The target is the Fe-S cluster assembly protein IscX from Thiofilum.

Target sequence: MGLKCRDKQDIAIELDEAHPELNPASIKNAQLRSLVLELDDFEDEPEKLTDKALEAIRKVWLDERGML

Starting nanobody, numbered sequentially along the chain: QVQLQESGGGLVQAGGSLRLSCAASGRNIGNFTMGWYRQAPGKERELVATISSRGSTNYADSVRGRFTIARDNAKNTVYLQMNSLNPEDTAVYYCNAARRVSKIGKTYQYWGQGTQVTVSS

Structure prediction before any mutation:
């Protein structure tokens, strides 16, 4: 069972583990979308990664990194 | 990438108290389940106490009522207050940080290098 777009906290954990060197605040939505789609466990429709969904994912990723 | 550093260990007489600290860096531990484990010579590492991100605690039967785990998320630090120590508590104590990816059942774990606690009779 894979990650869906609504699984924002789990996606953020995976992003933080995969990319400890990246700053979530400085990544553009296009790159963030690519990073989410590249997660091995992401299994949802790419069109669901709207700008709104990506901003929600970014916010949770910042929290996981301790930058909120 | 969480780095954990334990401190506060040492030699103490039976019946005494020690407070261990675990300072975390690299990430905010606020969403992690934090724990203390210990390993005596010739034994397997065993769970001592855990504290969830929401503050729920769990203790090994051998330490319940004597040890208290607490977290201070503002200082990115976890503590283990150890009271009524006895020689059987002698061990290296390790801090653990765990983050579970609930949807897929994957858990990421990080360990400190340990701090020695020696309880003399």
């Amino acid at each position: 069972m894979g990650l869906k777009c609504r699984d924002k906290q789990d996606i953020a954990i995976e992003l933080d583990e995969a990319h400890p060197e990246l700053n979530p605040a400085s990544i553009k939505n296009a790159q963030l979308r690519s990073l989410v789609l590249e997660l091995d466990d992401f299994e949802d429709e790419p069109e669901k990664l709207t700008d709104k969904a990506l901003e929600a994912i970014r916010k949770v990723w910042l929290d996981e990194r301790g930058m909120l | 990438q969480v780095q954990l550093q334990e401190s506060g260990g040492g030699l103490v007489q039976a019946g005494g108290s020690l407070r261990l600290s675990c300072a975390a860096s690299g990430r905010n531990i606020g969403n992690f389940t934090m724990g203390w484990y210990r390993q005596a010579p010739g034994k397997e590492r065993e769970l001592v106490a855990t504290i969830s991100s929401r503050g729920s605690t769990n203790y090994a039967d051998s330490v319940r009522g004597r040890f208290t785990i607490a977290r201070d998320n503002a200082k990115n630090t976890v503590y283990l207050q150890m009271n009524s120590l006895n020689p059987e508590d002698t061990a290296v104590y390790y801090c653990n940080a765990a983050r579970r990816v609930s949807k897929i059942g994957k858990t990421y774990q990080y360990w400190g290098q340990g701090t020695q606690v020696t309880v003399s009779s």

All structures here are predicted, and every outcome is computed from those models rather than measured.

The first step makes the substitution Arg100Tyr in the nanobody's CDR3, where the arginine only grazes target Asp10 and Ile13. The change is predicted to be tolerated, without a gain, so the starting design remains the parent sequence on which further substitutions are made. Tyrosine is just as loosely engaged, suggesting that this side chain contributes little.

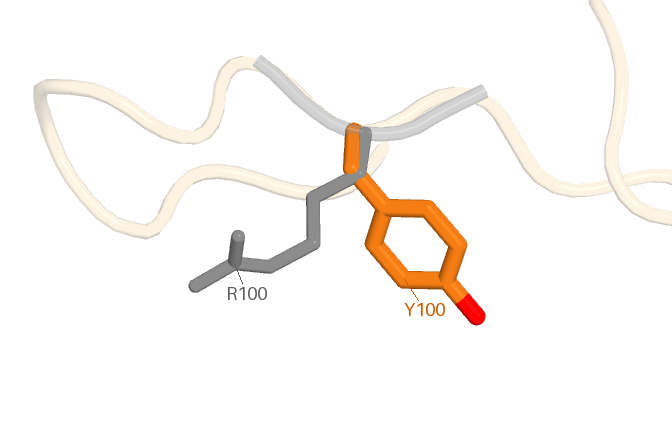
Arg100Tyr is shown with the old side chain gray and the new one orange; target residues, blue in other close-ups, are too distant to be drawn. Only one of the repeated predictions is pictured each time, with dashes for its possible hydrogen bonds; the description keeps to bonds found in a majority of the models.

Val101Trp enlarges the neighboring CDR3 residue, which rests against Asp10, Ile13 and Glu14 on a target helix. Predicted affinity is lower, and valine stays. The variant cannot be placed on the target with confidence, so its contacts are unknown. An indole ring may be too large for the space that valine fills.

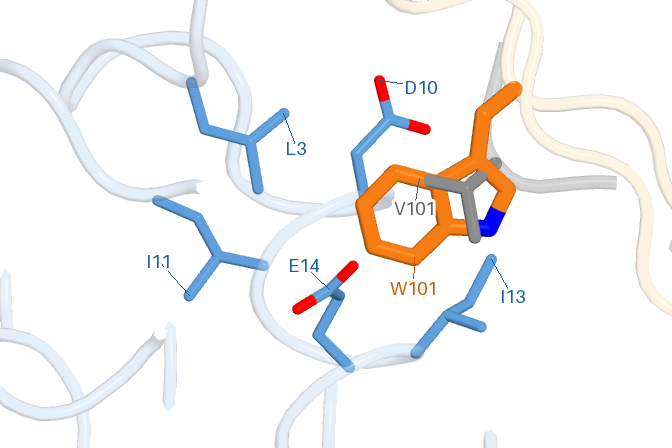
Val101Trp is shown with target Leu3, Asp10, Ile11, Ile13 and Glu14.

In CDR1, Gly26Val adds a branched side chain to a residue that brushes target Arg65. The predicted effect is neutral, and the parent sequence is unchanged. Valine finds no lasting partner on the target, so its added nonpolar surface apparently goes unused.

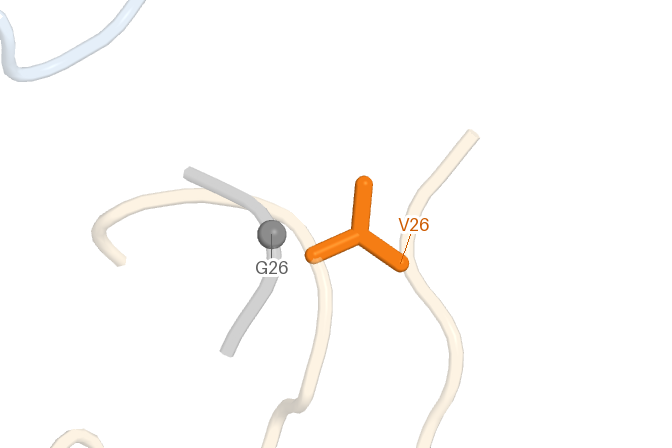
Gly26Val is shown, with no target residue near enough to draw.

Ile104Ser puts a small polar residue in place of a CDR3 isoleucine that lies against Leu3 and Asp41 in the target's loops. The variant ranks about level with the parent sequence and is not adopted. Serine makes no persistent target contact, which implies that the isoleucine's packing is dispensable.

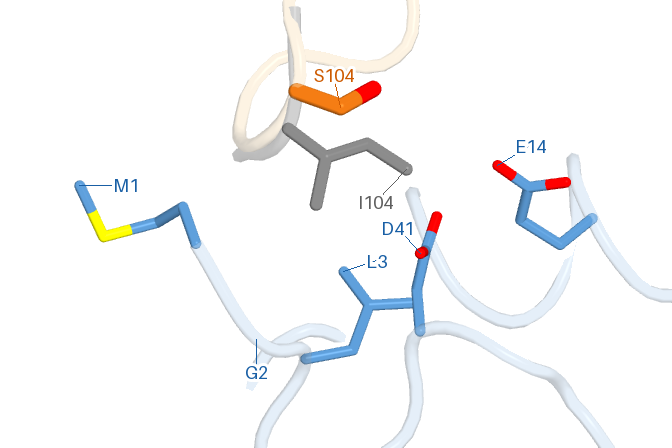
Ile104Ser is shown with target Met1, Gly2, Leu3, Glu14 and Asp41.

Tyr110Phe removes the hydroxyl from a CDR3 tyrosine that hydrogen-bonds to target Glu17. This is predicted to destabilize the complex, and tyrosine is retained. Phenylalanine only skims Glu17. Because the ring is preserved, the missing hydrogen bond to the carboxylate is the likely cause.

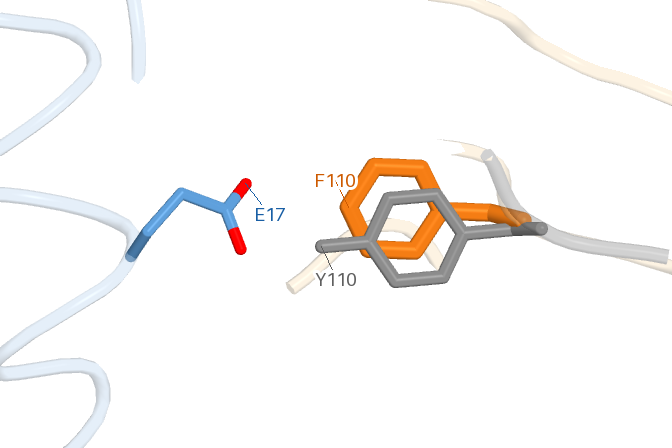
Tyr110Phe is shown beside target Glu17.

The next step, Ser102Tyr, alters a CDR3 residue whose backbone hydrogen-bonds to target Asp10. Predicted affinity is essentially unchanged, and the parent sequence keeps serine. Tyrosine makes the same bond, as is reasonable for a main-chain interaction: the side chain can vary provided the loop holds its shape.

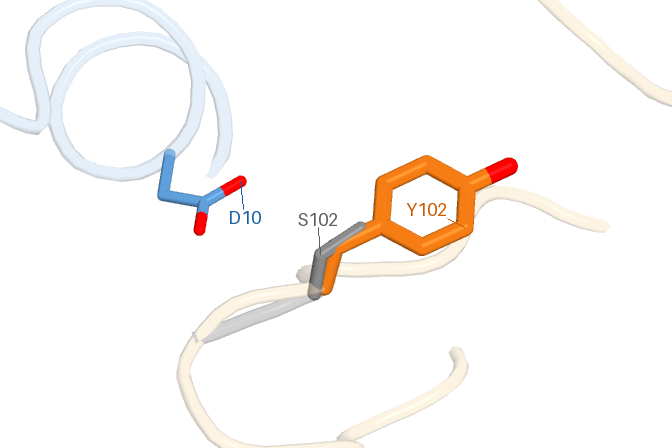
Ser102Tyr is shown beside target Asp10.

Tyr108Gln replaces a CDR3 ring that lies across target Ile13, Glu14 and Glu17 and hydrogen-bonds to Glu14. The substitution is predicted to be severely damaging and is discarded. No reliable binding arrangement emerges. Glutamine can form hydrogen bonds, but it probably cannot replace the broad, flat surface that tyrosine lays on the helix.

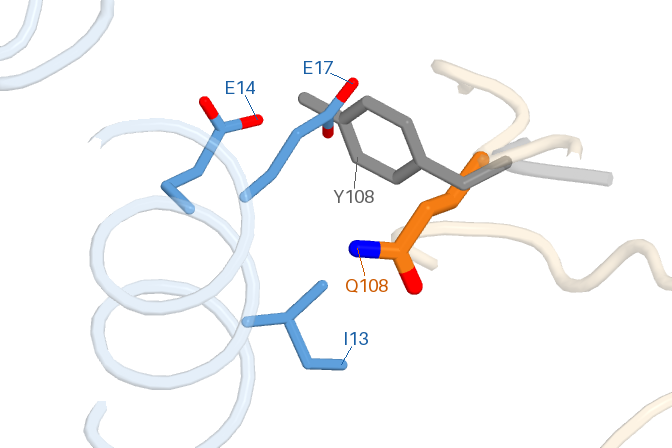
Tyr108Gln is shown with target Ile13, Glu14 and Glu17.

Arg99Tyr changes a CDR3 arginine that packs against target Ile13 and forms a salt bridge with Glu64. The variant ranks lower, so arginine remains. Tyrosine still meets Ile13 and adds a hydrogen bond to Asp10, but does not engage Glu64. Elsewhere, nanobody Arg27 loses its own bridge to Glu64, while Val101 and Lys103 lose their packing against target Ile13 and Leu3, respectively. Depriving Glu64 of both partners plausibly outweighs the new bond.

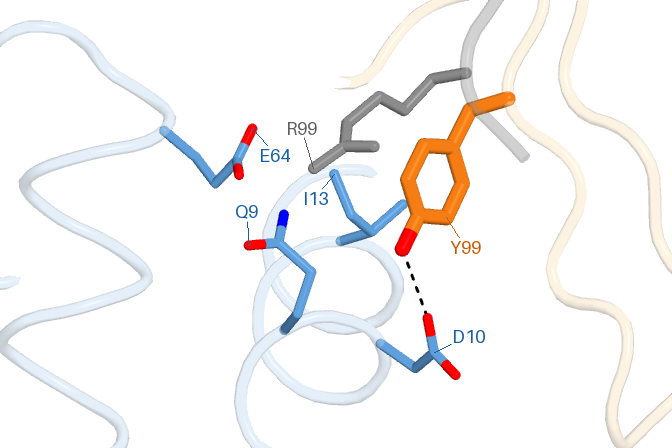
Arg99Tyr is shown with target Gln9, Asp10, Ile13 and Glu64.

Gly30Lys introduces a positive charge at a CDR1 position that has no consistent target contact. It is predicted to stabilize the complex and enters the parent sequence. The lysine forms a salt bridge with target Asp63. Its long side chain appears to extend the interface to an unused carboxylate while leaving existing contacts intact.

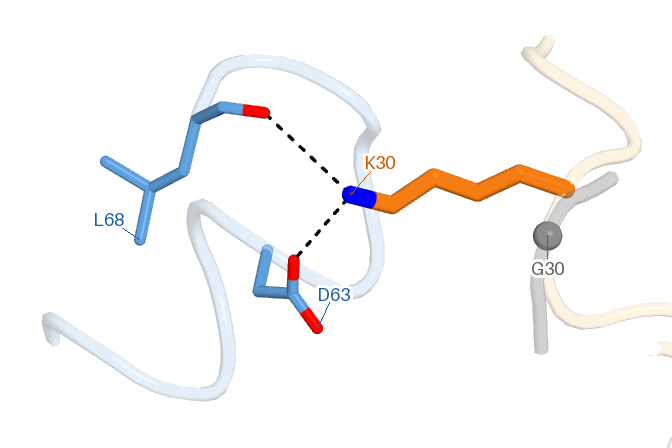
Gly30Lys is shown with target Asp63 and Leu68.

Ile104Phe places an aromatic ring where the CDR3 isoleucine now touches target Gly2, Leu3 and Asp41. The predicted effect is strongly negative, and isoleucine is kept. Phenylalanine touches the same residues, so the contacts do not explain the decline. Since serine is tolerated here, one possibility is that the site accommodates a smaller side chain more easily than a bulky, rigid one.

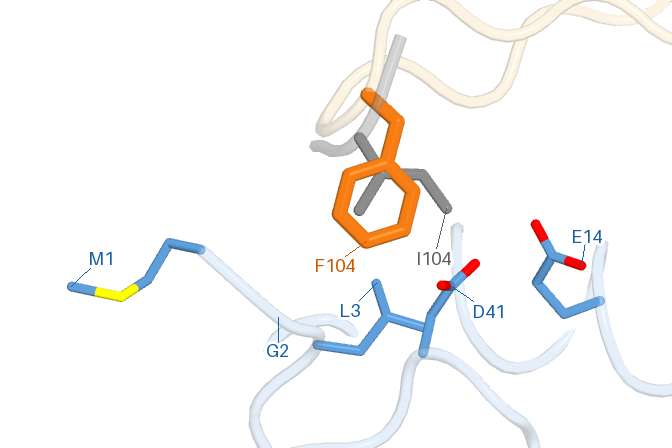
Ile104Phe is shown with target Met1, Gly2, Leu3, Glu14 and Asp41.

Arg99Gln exchanges the arginine that contacts target Ile13 and Glu64 for a neutral amide. It is predicted to be tolerated, but brings no advantage and is not carried forward. Glutamine preserves the Ile13 packing and hydrogen-bonds to Glu64, whose backbone also gains bonds with nanobody Arg27 and Asn28. Meanwhile, nanobody Ser102 and Lys103 lose their backbone bonds to target Asp10, and Ile104 parts from target Gly2. Comparison with tyrosine suggests that a polar link to Glu64 matters more than the charge itself.

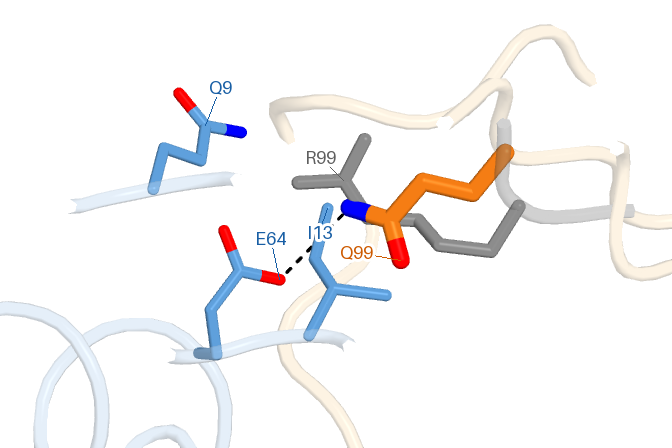
Arg99Gln is shown with target Gln9, Ile13 and Glu64.

The following step combines Asn28Pro in CDR1, Arg54Gly in CDR2 and Thr107Val in CDR3. The asparagine rests on target Gly66, while the other two have no regular contact. Together they are predicted to be advantageous, and all three join the parent sequence. Proline packs against target Arg65 as well as Gly66, Gly54 and Val107 remain unengaged, and nanobody Ile104 loses contact with target Leu3. Proline may help by stiffening CDR1 and widening its footprint, but no single substitution can be credited.

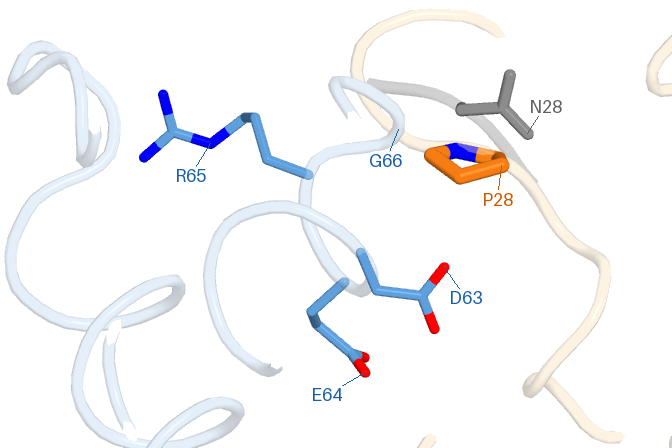
Asn28Pro is shown with target Asp63, Glu64, Arg65 and Gly66.

Pro28Ser, Val101Ala and Ile104Thr are then made together. On the target, the proline contacts Arg65 and Gly66, the valine Asp10 and Ile13, and the isoleucine Gly2 and Asp41. Predicted affinity is much lower, and the set is dropped. Serine scarcely reaches proline's partners, alanine keeps only Ile13, and threonine meets Leu3 and Asp41. Nanobody Lys103 gains packing against Asp10, but target Glu14 loses its bridge to Lys106 and its packing with Tyr108, and nanobody Arg27 approaches the like charge of target Arg65. The decline may reflect several accumulated losses, whose shares cannot be separated.

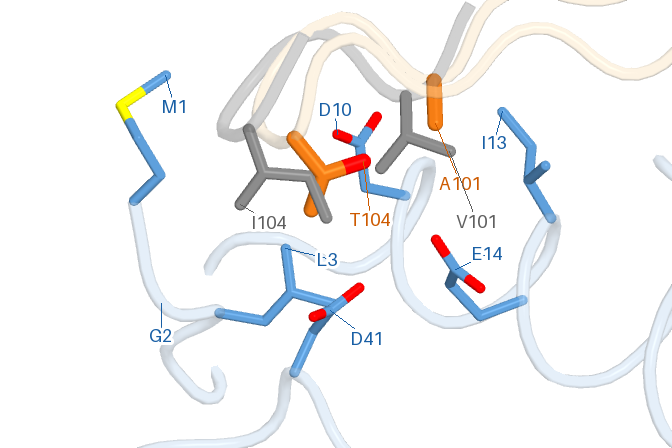
Ile104Thr and Val101Ala are shown with target residues including Leu3, Asp10, Ile13 and Asp41.

Another combination joins Pro28Gly, Asn31Tyr and Arg99Phe. The proline lies against target Arg65 and Gly66, the CDR1 asparagine lightly touches Gln9, Asp63 and Glu64, and the arginine engages Ile13 and Glu64. The variant ranks far lower, leaving the parent sequence in place. Its modelled position is too uncertain to assign contacts. A more flexible CDR1, crowding at position 31 or the loss of a polar partner for Glu64 could each contribute.

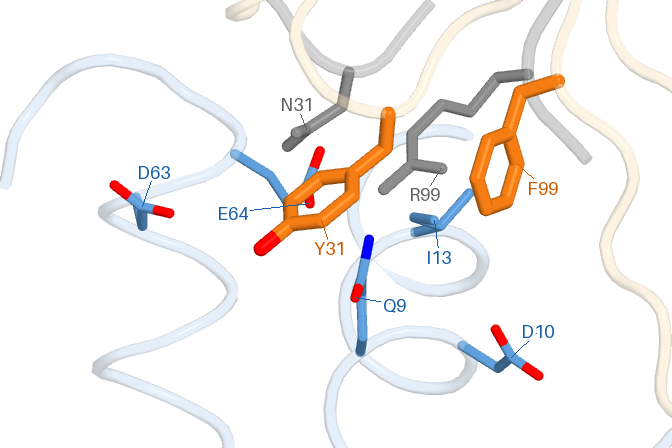
Arg99Phe and Asn31Tyr are shown with target Gln9, Asp10, Ile13, Asp63 and Glu64.

Tyr108Glu substitutes an acid for the ring spanning target Ile13, Glu14 and Glu17. It is predicted to destabilize the complex greatly, and tyrosine again stays. As with glutamine, no dependable placement is found. Loss of aromatic packing would account for both results, with repulsion from the target's glutamates a possible further cost here.

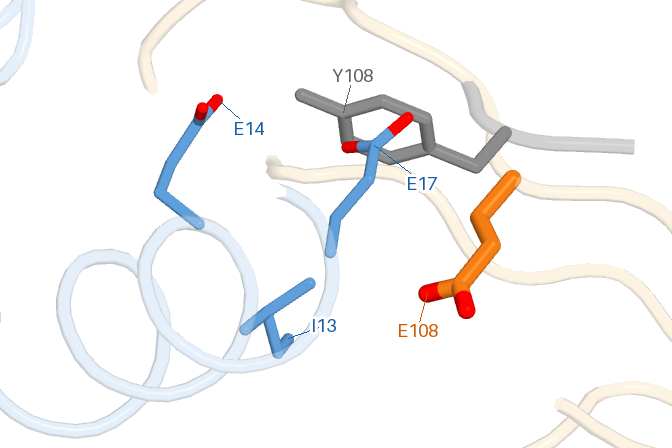
Tyr108Glu is shown with target Ile13, Glu14 and Glu17.

Phe32Asp substitutes an acid for a CDR1 ring that has no sustained target contact. The predicted effect is strongly positive, and the substitution is adopted. Aspartate also lacks a steady target partner, but other contacts shift. Nanobody Gln1 gains a backbone hydrogen bond to target Glu17, Asn31 bonds to target Glu64, and Arg99 packs against target Asp16. Nanobody Arg27 gives up its packing with Asp16 and its bridges to Asp16 and Glu17. The benefit seems indirect, perhaps through a reshaping of CDR1, though the contacts do not establish the cause.

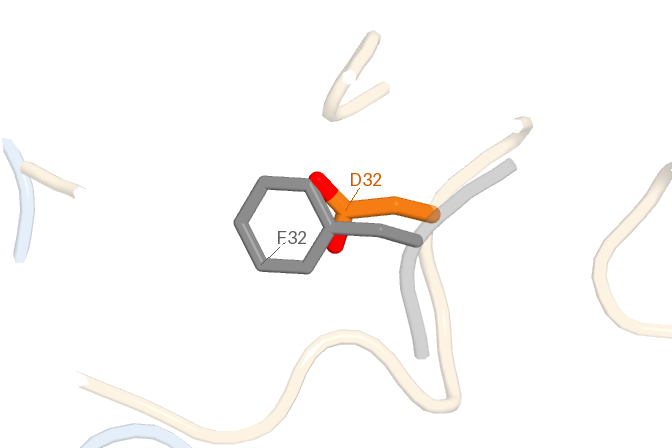
Phe32Asp is shown, with no target residue near enough to draw.

The best design carries Asn28Pro, Gly30Lys, Phe32Asp, Arg54Gly and Thr107Val. Its interface is confidently modelled, and its predicted affinity is far higher than that of the starting nanobody.

Final sequence: QVQLQESGGGLVQAGGSLRLSCAASGRPIKNDTMGWYRQAPGKERELVATISSGGSTNYADSVRGRFTIARDNAKNTVYLQMNSLNPEDTAVYYCNAARRVSKIGKVYQYWGQGTQVTVSS

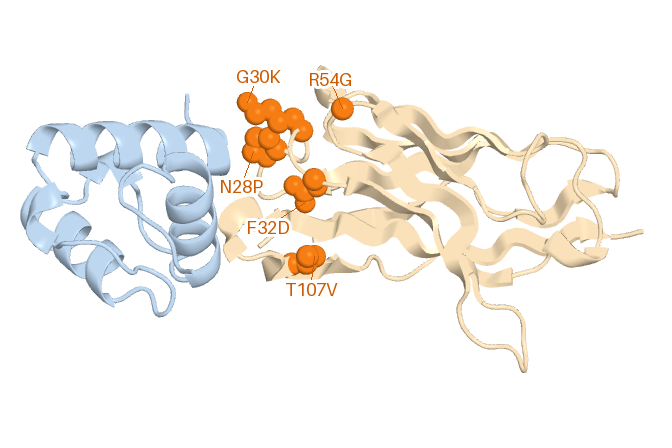
The final complex is shown with the target pale blue, the nanobody pale orange and the side chains that differ from the start as orange spheres.

Against IscX, the predictions favor a binder that covers the helix around target Ile13 and offers positive charges or hydrogen-bond donors to the surrounding carboxylates. CDR3 carries most of this interface. It is best served by a compact Val101, an aromatic Tyr108, the hydroxyl of Tyr110 for target Glu17, and arginine or glutamine at position 99 for target Glu64. Its Lys103 bridges to target Asp7 and its Lys106 to target Glu14 and Asp41, although neither lysine is varied.

In CDR1, the models favor Lys30 opposite target Asp63 and aspartate over phenylalanine at position 32. Pro28 is supported only together with Gly54 and Val107. Nanobody positions 26, 100 and 102 accept the substitutions tried without benefit. The predictions argue against bulky rings at 101 and 104, tyrosine at 99, removal of the hydroxyl at 110 and, especially, replacement of the ring at 108 with a flexible polar or acidic side chain.